Mutating an antibody Fv against a cupin

The target is a cupin from Croceicoccus, possibly just one domain of the protein.

Target sequence: MVVVSESDVMVREPPPHGAIGMSTAYRISDAAPQPRTMEFRRRVLDVGAAIGEHPISHDEVYYVTAGEGVVISDGVEAALKPGMAAYLYEGAVVGMRQTGDAPLSIIIAYPVAAK

Starting Fv, with its heavy chain (HC, or VH) and light chain (LC, or VL) each numbered sequentially: VH: QVHLVQSGAEVKKPGASVKVSCKASGYDSTDFTMHWVRQAPGQRLEWMGWIYMKYGVARYSQKFQDRVTITRDTSASTAYMELSSLRSEDTAVYYCALRGFGFFSPKMIIWGQGTMVTVSS VL: DIVMTQSPDSLAVSLGERATINCKSSQNLLLSFYGNNYLAWYQQKPGQPPKLLFYWGSTRASGVPDRFSGSGSGTDFTLTISSLQAEDVAVYYCHQYRGRRWTFGGGTKVEIK

Backbone model:
Amino acid sequence: MVVVSESDVMVREPPPHGAIGMSTAYRISDAAPQPRTMEFRRRVLDVGAAIGEHPISHDEVYYVTAGEGVVISDGVEAALKPGMAAYLYEGAVVGMRQTGDAPLSIIIAYPVAAK
Amino acid sequence: QVHLVQSGAEVKKPGASVKVSCKASGYDSTDFTMHWVRQAPGQRLEWMGWIYMKYGVARYSQKFQDRVTITRDTSASTAYMELSSLRSEDTAVYYCALRGFGFFSPKMIIWGQGTMVTVSS
Amino acid sequence: DIVMTQSPDSLAVSLGERATINCKSSQNLLLSFYGNNYLAWYQQKPGQPPKLLFYWGSTRASGVPDRFSGSGSGTDFTLTISSLQAEDVAVYYCHQYRGRRWTFGGGTKVEIK
Repeated sequence: MVVVSESDVMVREPPPHGAIGMSTAYRISDAAPQPRTMEFRRRVLDVGAAIGEHPISHDEVYYVTAGEGVVISDGVEAALKPGMAAYLYEGAVVGMRQTGDAPLSIIIAYPVAAK
Repeated sequence: QVHLVQSGAEVKKPGASVKVSCKASGYDSTDFTMHWVRQAPGQRLEWMGWIYMKYGVARYSQKFQDRVTITRDTSASTAYMELSSLRSEDTAVYYCALRGFGFFSPKMIIWGQGTMVTVSS
Repeated sequence: DIVMTQSPDSLAVSLGERATINCKSSQNLLLSFYGNNYLAWYQQKPGQPPKLLFYWGSTRASGVPDRFSGSGSGTDFTLTISSLQAEDVAVYYCHQYRGRRWTFGGGTKVEIK
């Protein structure tokens, strides 16, 4: 069992994939030694920030814990509020943009091949 | 500067296969898609599919999905397009095109020089 | 798939005159995600690959002369050459890149009258 406080894995960085703006990343599952079969992360997008559109190589879930945003998948947009999630399918072209006047906090979870 | 170099021209007989390569130089990551687009003489550009270079996930046009396979070698920064069961109507110039990610990237879309594939009996 | 329709198929314009090329998409290309249009314009000369002129509808690519402009939004887009020069003789294409699939317009051949 590995117990992680997200404050121990906090990094300020641009969001991934040709992003707009800045974010705070909590790469929680990085604290777990290999092998592992899933990733679990939290990312807070600053006001005006976005994770750029990119294809995904696995199914993936974005779950909003605070703030508001828009998820895009294959050119289809959906607004997300706290308590809402988007289930995204392997091979889709996806992105996530902060909207509204508060930072967007999302949990990101996806499977990986064990190594 | 980002530069795409494709393999040389090919002459094939009907029923054969062709494999075209596209090497990316001057791009510091594999976080991009490589697209394949063909153009028959006097015809419009026709999209065939793409591959995400970092992870190797590929997607194909419905028209080509039964005959095209797109692969990559990340260590060589090279993508490959293989078209099987060639017909005379497959005579075309085959382009690779790199699509970078992001809104303001000057690397938004970059094209290779093209590879002529001629299919004749 | 999103269908891209260009008009006219060919266009003859006197040197120094305005050339106007239209492109229509079967679906909306303006998405709120980036607040922009998923539309590019290309110039292609014989024996050469397409050269990017504009992306996001109206954003100029590096090295593209000021006489070129991209305009329009949603489903209707225009490429304008304000004063045609000899080196502008080419085929011009519009391109949509919304979602996972690309489609192209049929092209517009621009010639000197």

Every structure here is computed, and every statement about binding is drawn from those models, with nothing measured.

1. The starting design is our first template. In its CDR-H2, HC W50 rests against target P55. Does HC W50I reduce predicted binding? Result: Yes, it does, and the template stays. Isoleucine finds no steady contact and the pose shifts. HC T33 leaves target P55 and HC D31 loses its hydrogen bond to target H17, although some new contacts form. Aromatic rings stack well against proline, and the smaller side chain probably cannot hold the same arrangement.

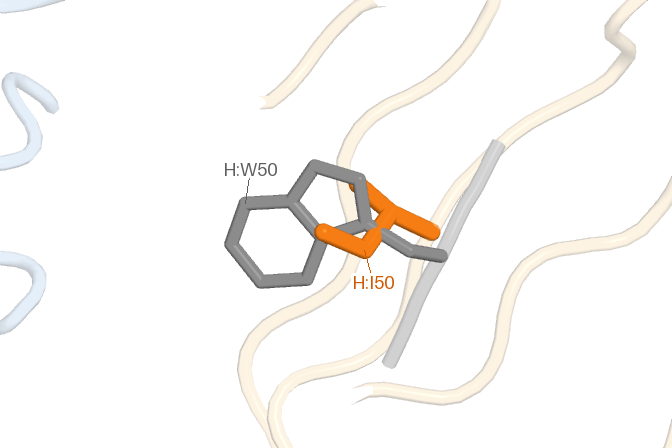
HC W50I, with the old binder laid onto the new pose and the old side chain gray, the new one orange and no target residue (blue in these close-ups) near enough to draw. These views use one predicted model apiece and draw its polar contacts as dashes; the description keeps to bonds found in a majority of the models.

2. LC S32, in CDR-L1, hydrogen-bonds to target E77 through its side chain and to E77 and R97 through its backbone. LC R98, in CDR-L3, touches target G75 and hydrogen-bonds to its backbone. Briefly, what do LC S32L and R98K together do to predicted binding? Result: They impair it, and neither is kept. Leucine lies against target E77 with only the backbone bond to that residue remaining, while lysine touches G75 without bonding. LC Y34 also loses contacts. A new salt bridge from HC R99 to target E53 apparently fails to compensate, but we cannot divide the blame between the mutations.

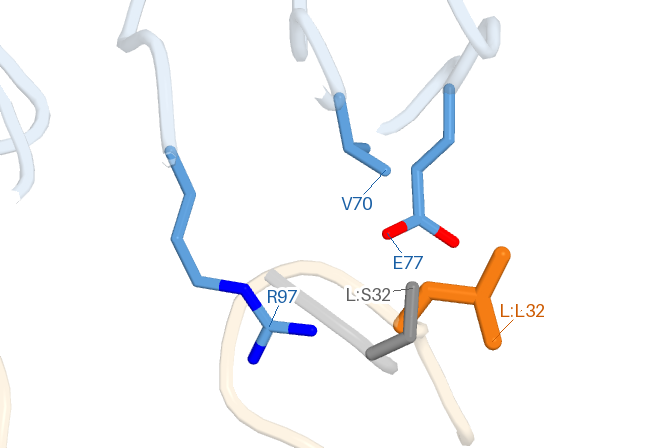
LC S32L with target V70, E77 and R97.

3. LC Y34, also in CDR-L1, touches target I20 and E53 and hydrogen-bonds to the E53 backbone. Assume LC Y34A is introduced along with S32L, which replaces the serine bonded to target E77 and R97. Is binding predicted to drop? Result: No, it is predicted to rise, and this variant becomes the template. Leucine again lies against target E77, and the alanine backbone bonds to R97. HC F101 gains contact with target E53, and HC F103 with A50. Removing the tyrosine may let the loops settle better, though neither mutation is tested alone.

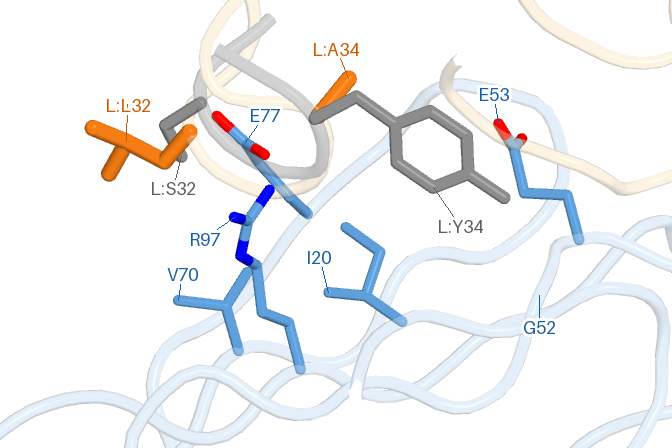
LC S32L and Y34A with target I20, G52, E53, V70, E77 and R97.

4. LC L31, in CDR-L1, sits against target G75 and E77. Is predicted binding preserved, improved or reduced following LC L31Y? Result: Greatly reduced, so leucine stays. The model cannot place this variant with confidence, leaving no contacts to interpret. One possibility is that a long, rigid ring fits poorly where leucine meets the target.

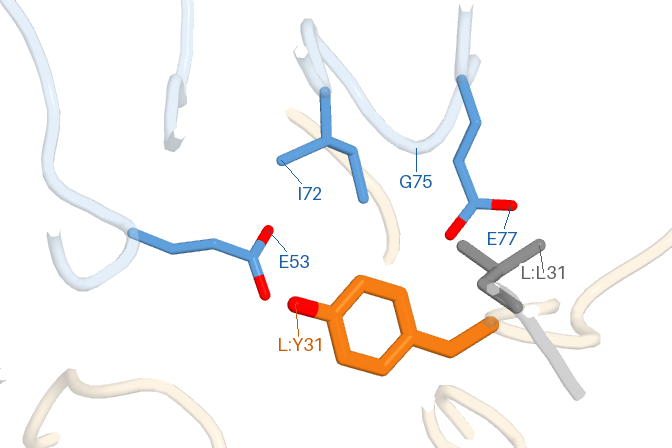
LC L31Y with target E53, I72, G75 and E77.

5. LC Y38, in CDR-L1, both leans on target E53 and hydrogen-bonds to it. Does LC Y38D give better predicted affinity than the template has? Result: No, far poorer, and it is dropped. No reliable pose emerges. Aspartate is much shorter than tyrosine and brings a negative charge toward a glutamate, so lost contact and repulsion are both plausible causes.

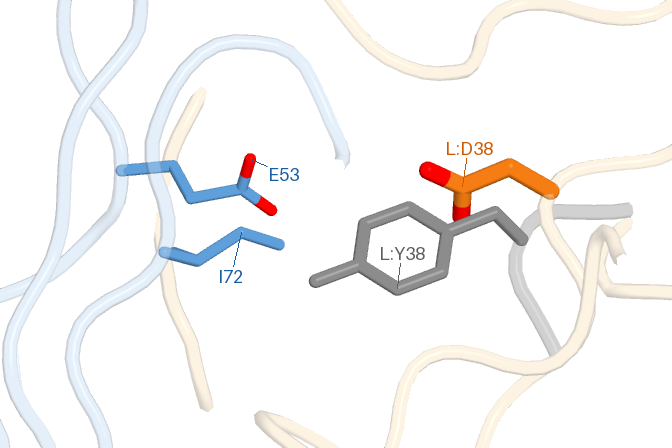
LC Y38D with target E53 and I72.

6. HC Y52, in CDR-H2, is another ring lying on target P55. Is the predicted binding of HC Y52D stronger or weaker? Result: Neither; it is about equal, and the template stays. Aspartate still touches the proline. HC W50 loses its contact there, but HC Y55 gains target P55 and I56, among other small exchanges. Neighbours seem able to compensate, which suggests that no single ring contact with this proline is indispensable.

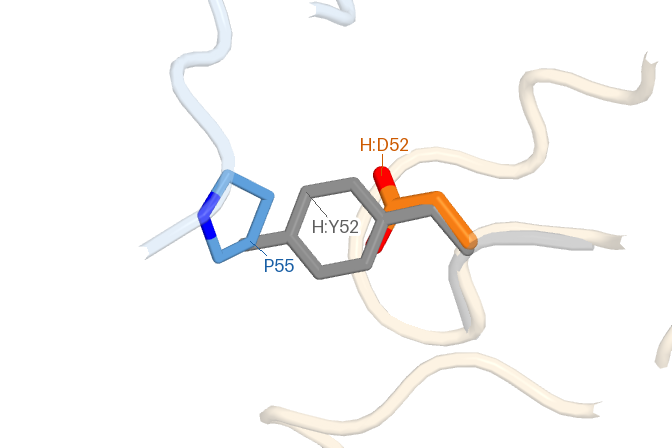
HC Y52D with target P55, the old binder laid onto the new pose.

7. Two glycines lie just within reach of the target: HC G102, in CDR-H3, near G18, and LC G35, in CDR-L1, near R97. Do HC G102R and LC G35V together reduce predicted binding? Result: Yes, sharply, and both are discarded. The complex has no dependable pose. Glycine fits tight spaces and allows backbone angles that other residues resist, so either replacement could crowd the interface or distort its loop. The pair cannot tell us which.

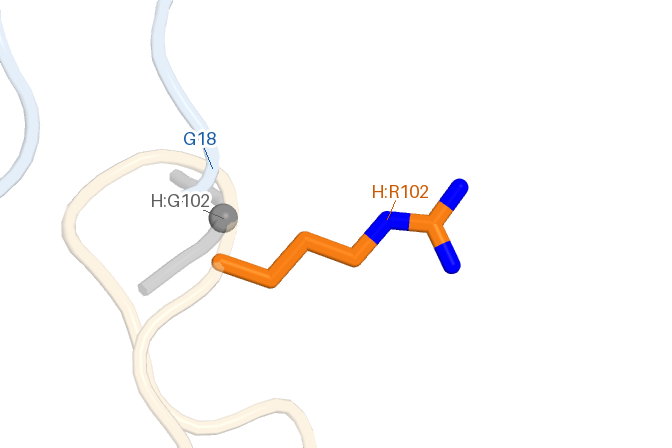
HC G102R with target G18.

8. HC V57, in CDR-H2, touches target S57. What is the predicted effect of HC V57I on binding? Result: It improves it, and isoleucine joins the template. The new residue touches the same serine, so the contacts do not explain the gain. An extra methylene may simply fill the space better while keeping valine's branched shape.

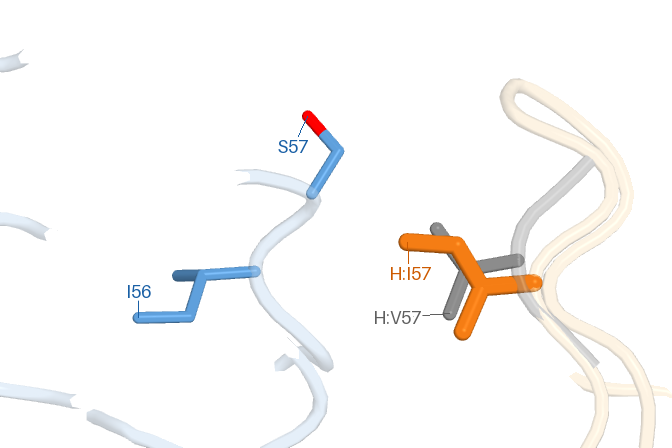
HC V57I with target I56 and S57.

9. LC F33, in CDR-L1, nestles among target E53, I72, G95, M96 and R97, and its backbone bonds to E77 and R97. Suppose we make LC F33N. Is binding predicted to drop? Result: Yes, steeply, so phenylalanine stays. The model no longer settles on a trustworthy pose. A small polar amide probably cannot replace a broad nonpolar ring against these strands, and without that anchor the backbone bonds may fail too.

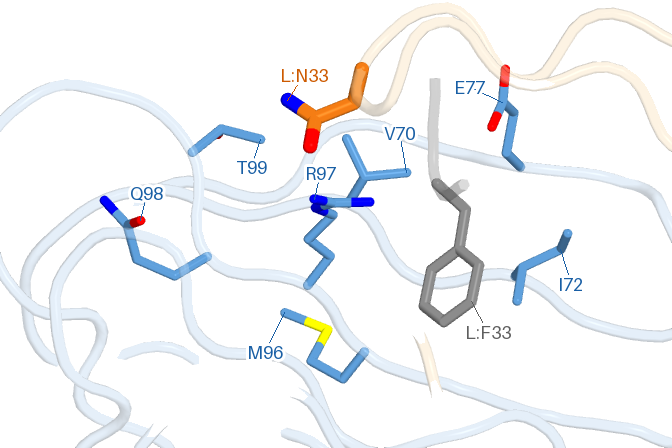
LC F33N, laid onto the earlier design's pose, with target V70, I72, E77, M96, R97, Q98 and T99.

10. LC L31 still touches target G75 and E77, and the template now carries HC I57. Does LC L31Y preserve, improve or reduce predicted binding in this setting? Result: It again reduces it greatly and is rejected. This time there is a pose to read: tyrosine touches target I72, G75 and E77 and hydrogen-bonds to the G75 backbone. However, LC R98 loses its own bond to that backbone, and HC F103 loses target A19. The ring may win its contacts by displacing its neighbours, so added contacts need not mean a better design.

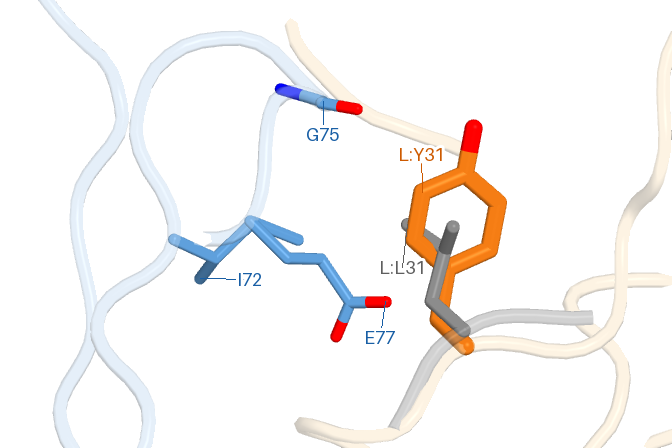
LC L31Y with target I72, G75 and E77.

11. HC F103, in CDR-H3, lies against target A19, I20, A50 and G52, all loop residues. Does HC F103Y have better predicted affinity than the template? Result: No, poorer, and it is not kept. Of those partners, tyrosine retains only I20. HC F101 also loses target H54, and LC A34 its backbone bond to target R97. This snug, largely nonpolar patch probably has neither room nor a partner for the added hydroxyl.

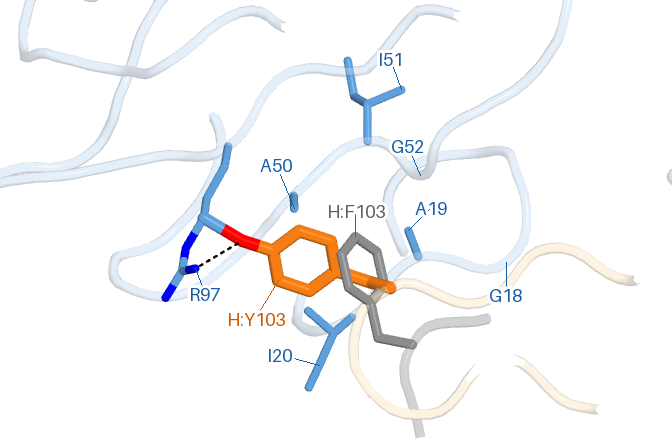
HC F103Y with target G18, A19, I20, A50, I51, G52 and R97.

12. LC Y38 keeps its hydrogen bond and packing with target E53 in the present template. With HC I57 in place, is LC Y38D predicted to bind more strongly or more weakly? Result: Much more weakly, and tyrosine stays. Aspartate makes no lasting contact. LC L32 gains a backbone bond to target R97, but HC T33, F101 and F103 lose target P55, H17 and A19, respectively. Losses on the other chain suggest that the tyrosine helps seat the whole Fv, although charge repulsion may also contribute.

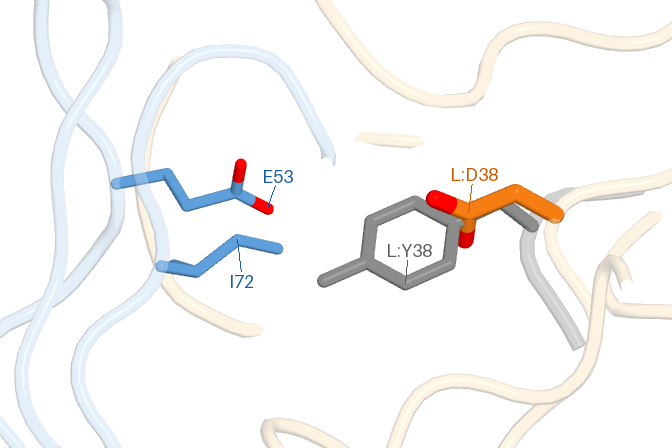
LC Y38D with target E53 and I72.

13. LC G35 only grazes target R97. Does LC G35Q reduce predicted binding? Result: No, it increases it, and this becomes the template. Glutamine lies against target R97, and HC F103 now reaches that arginine too, while LC A34 gives up its backbone bond there. A flexible, uncharged polar side chain plausibly suits the long arginine. Position 35 therefore need not be glycine, so the loss in variant 7 may reflect valine's branching, HC G102R, or both.

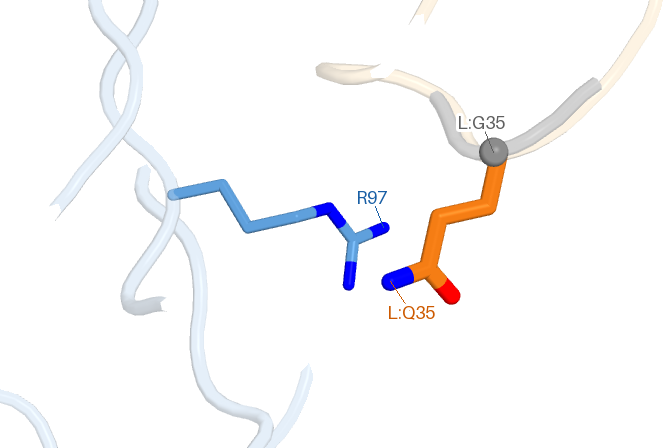
LC G35Q with target R97.

14. In CDR-H2, HC I57 now touches target S57 and E90, and HC R59 hydrogen-bonds to the E90 backbone. In short, what do HC I57M and R59F do to predicted binding? Result: They have no real effect, and the template stays. Methionine touches target I56, S57 and G91, while phenylalanine finds no steady partner. LC R100 gains a bond to the target G91 backbone, but HC F103 loses target R97 and LC L32 stops packing on E77. Gains and losses may cancel, though the separate effects are unknown.

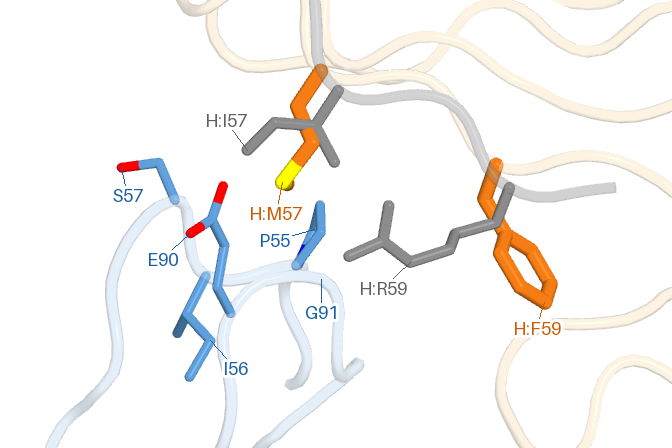
HC I57M and R59F with target P55, I56, S57, E90 and G91.

15. In this template, LC L31 rests on target E77. If LC L31I is introduced, is binding predicted to drop? Result: Yes, it is, and leucine stays. Isoleucine still touches E77, but HC F103 loses target R97. The contacts explain little here, though branching closer to the backbone may nudge the loop. Taken with the tyrosine variants, this suggests that leucine's shape matters as well as its size.

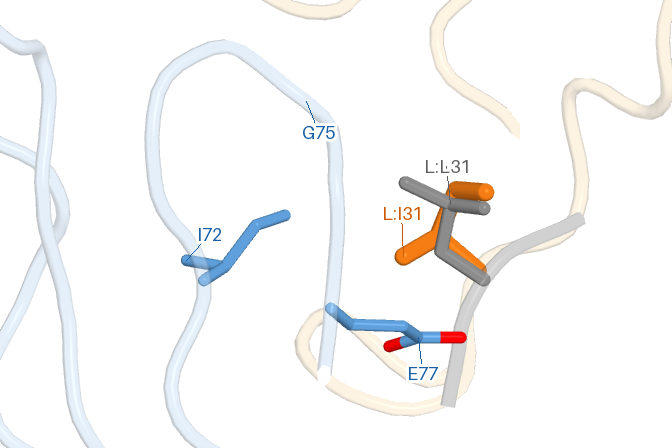
LC L31I with target I72, G75 and E77.

16. LC G99, in CDR-L3, brushes target D74 and G75. Is predicted binding preserved, improved or reduced after LC G99D? Result: Preserved, so the template is unchanged. Aspartate makes equally little contact. It probably points into solvent, which would explain why a negative charge near target D74 has no evident cost.

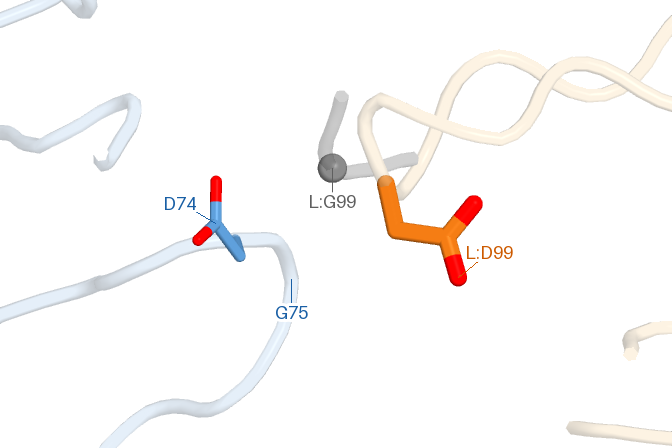
LC G99D with target D74 and G75.

The best design is variant 13, carrying HC V57I and LC S32L, Y34A and G35Q. It is predicted to bind far better than the start, and its interface is modelled with confidence.

Final sequence: VH: QVHLVQSGAEVKKPGASVKVSCKASGYDSTDFTMHWVRQAPGQRLEWMGWIYMKYGIARYSQKFQDRVTITRDTSASTAYMELSSLRSEDTAVYYCALRGFGFFSPKMIIWGQGTMVTVSS VL: DIVMTQSPDSLAVSLGERATINCKSSQNLLLLFAQNNYLAWYQQKPGQPPKLLFYWGSTRASGVPDRFSGSGSGTDFTLTISSLQAEDVAVYYCHQYRGRRWTFGGGTKVEIK

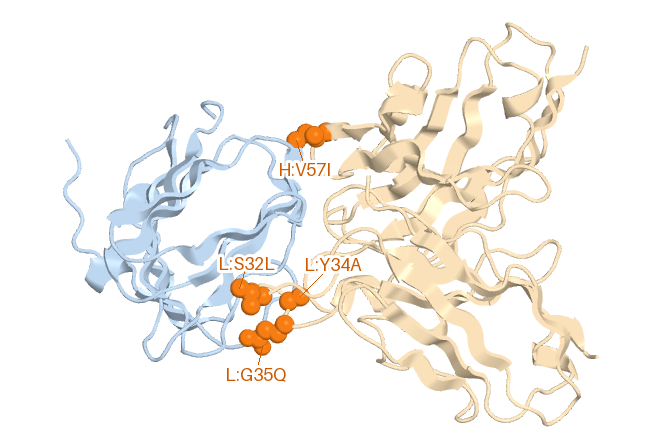
The whole final complex, with the target pale blue, the binder pale orange and the side chains that differ from the start as orange spheres.

What does this target want from a binder? On the light chain, the predictions favor phenylalanine at LC 33 against target I72 and G95 to R97, tyrosine at LC 38 bonded to target E53, and leucine at LC 31 beside target E77. They also favor glutamine at LC 35 against target R97, and LC L32 and A34 as a pair. LC R98 is worth keeping for its bond to target G75, though it is never mutated alone.

On the heavy chain, they favor phenylalanine at HC 103 against target A19, I20, A50 and G52, tryptophan at HC 50 near target P55, and isoleucine over valine at HC 57. Glycine is the cautious choice at HC 102, whose backbone bonds to target H17 and E53 in the final model. HC 52 and LC 99 both tolerate aspartate.

The predictions argue against a small polar residue at LC 33, an acid at LC 38, tyrosine or isoleucine at LC 31, isoleucine at HC 50 and an added hydroxyl at HC 103. Overall, they favor keeping these anchors and adjusting the fit around them.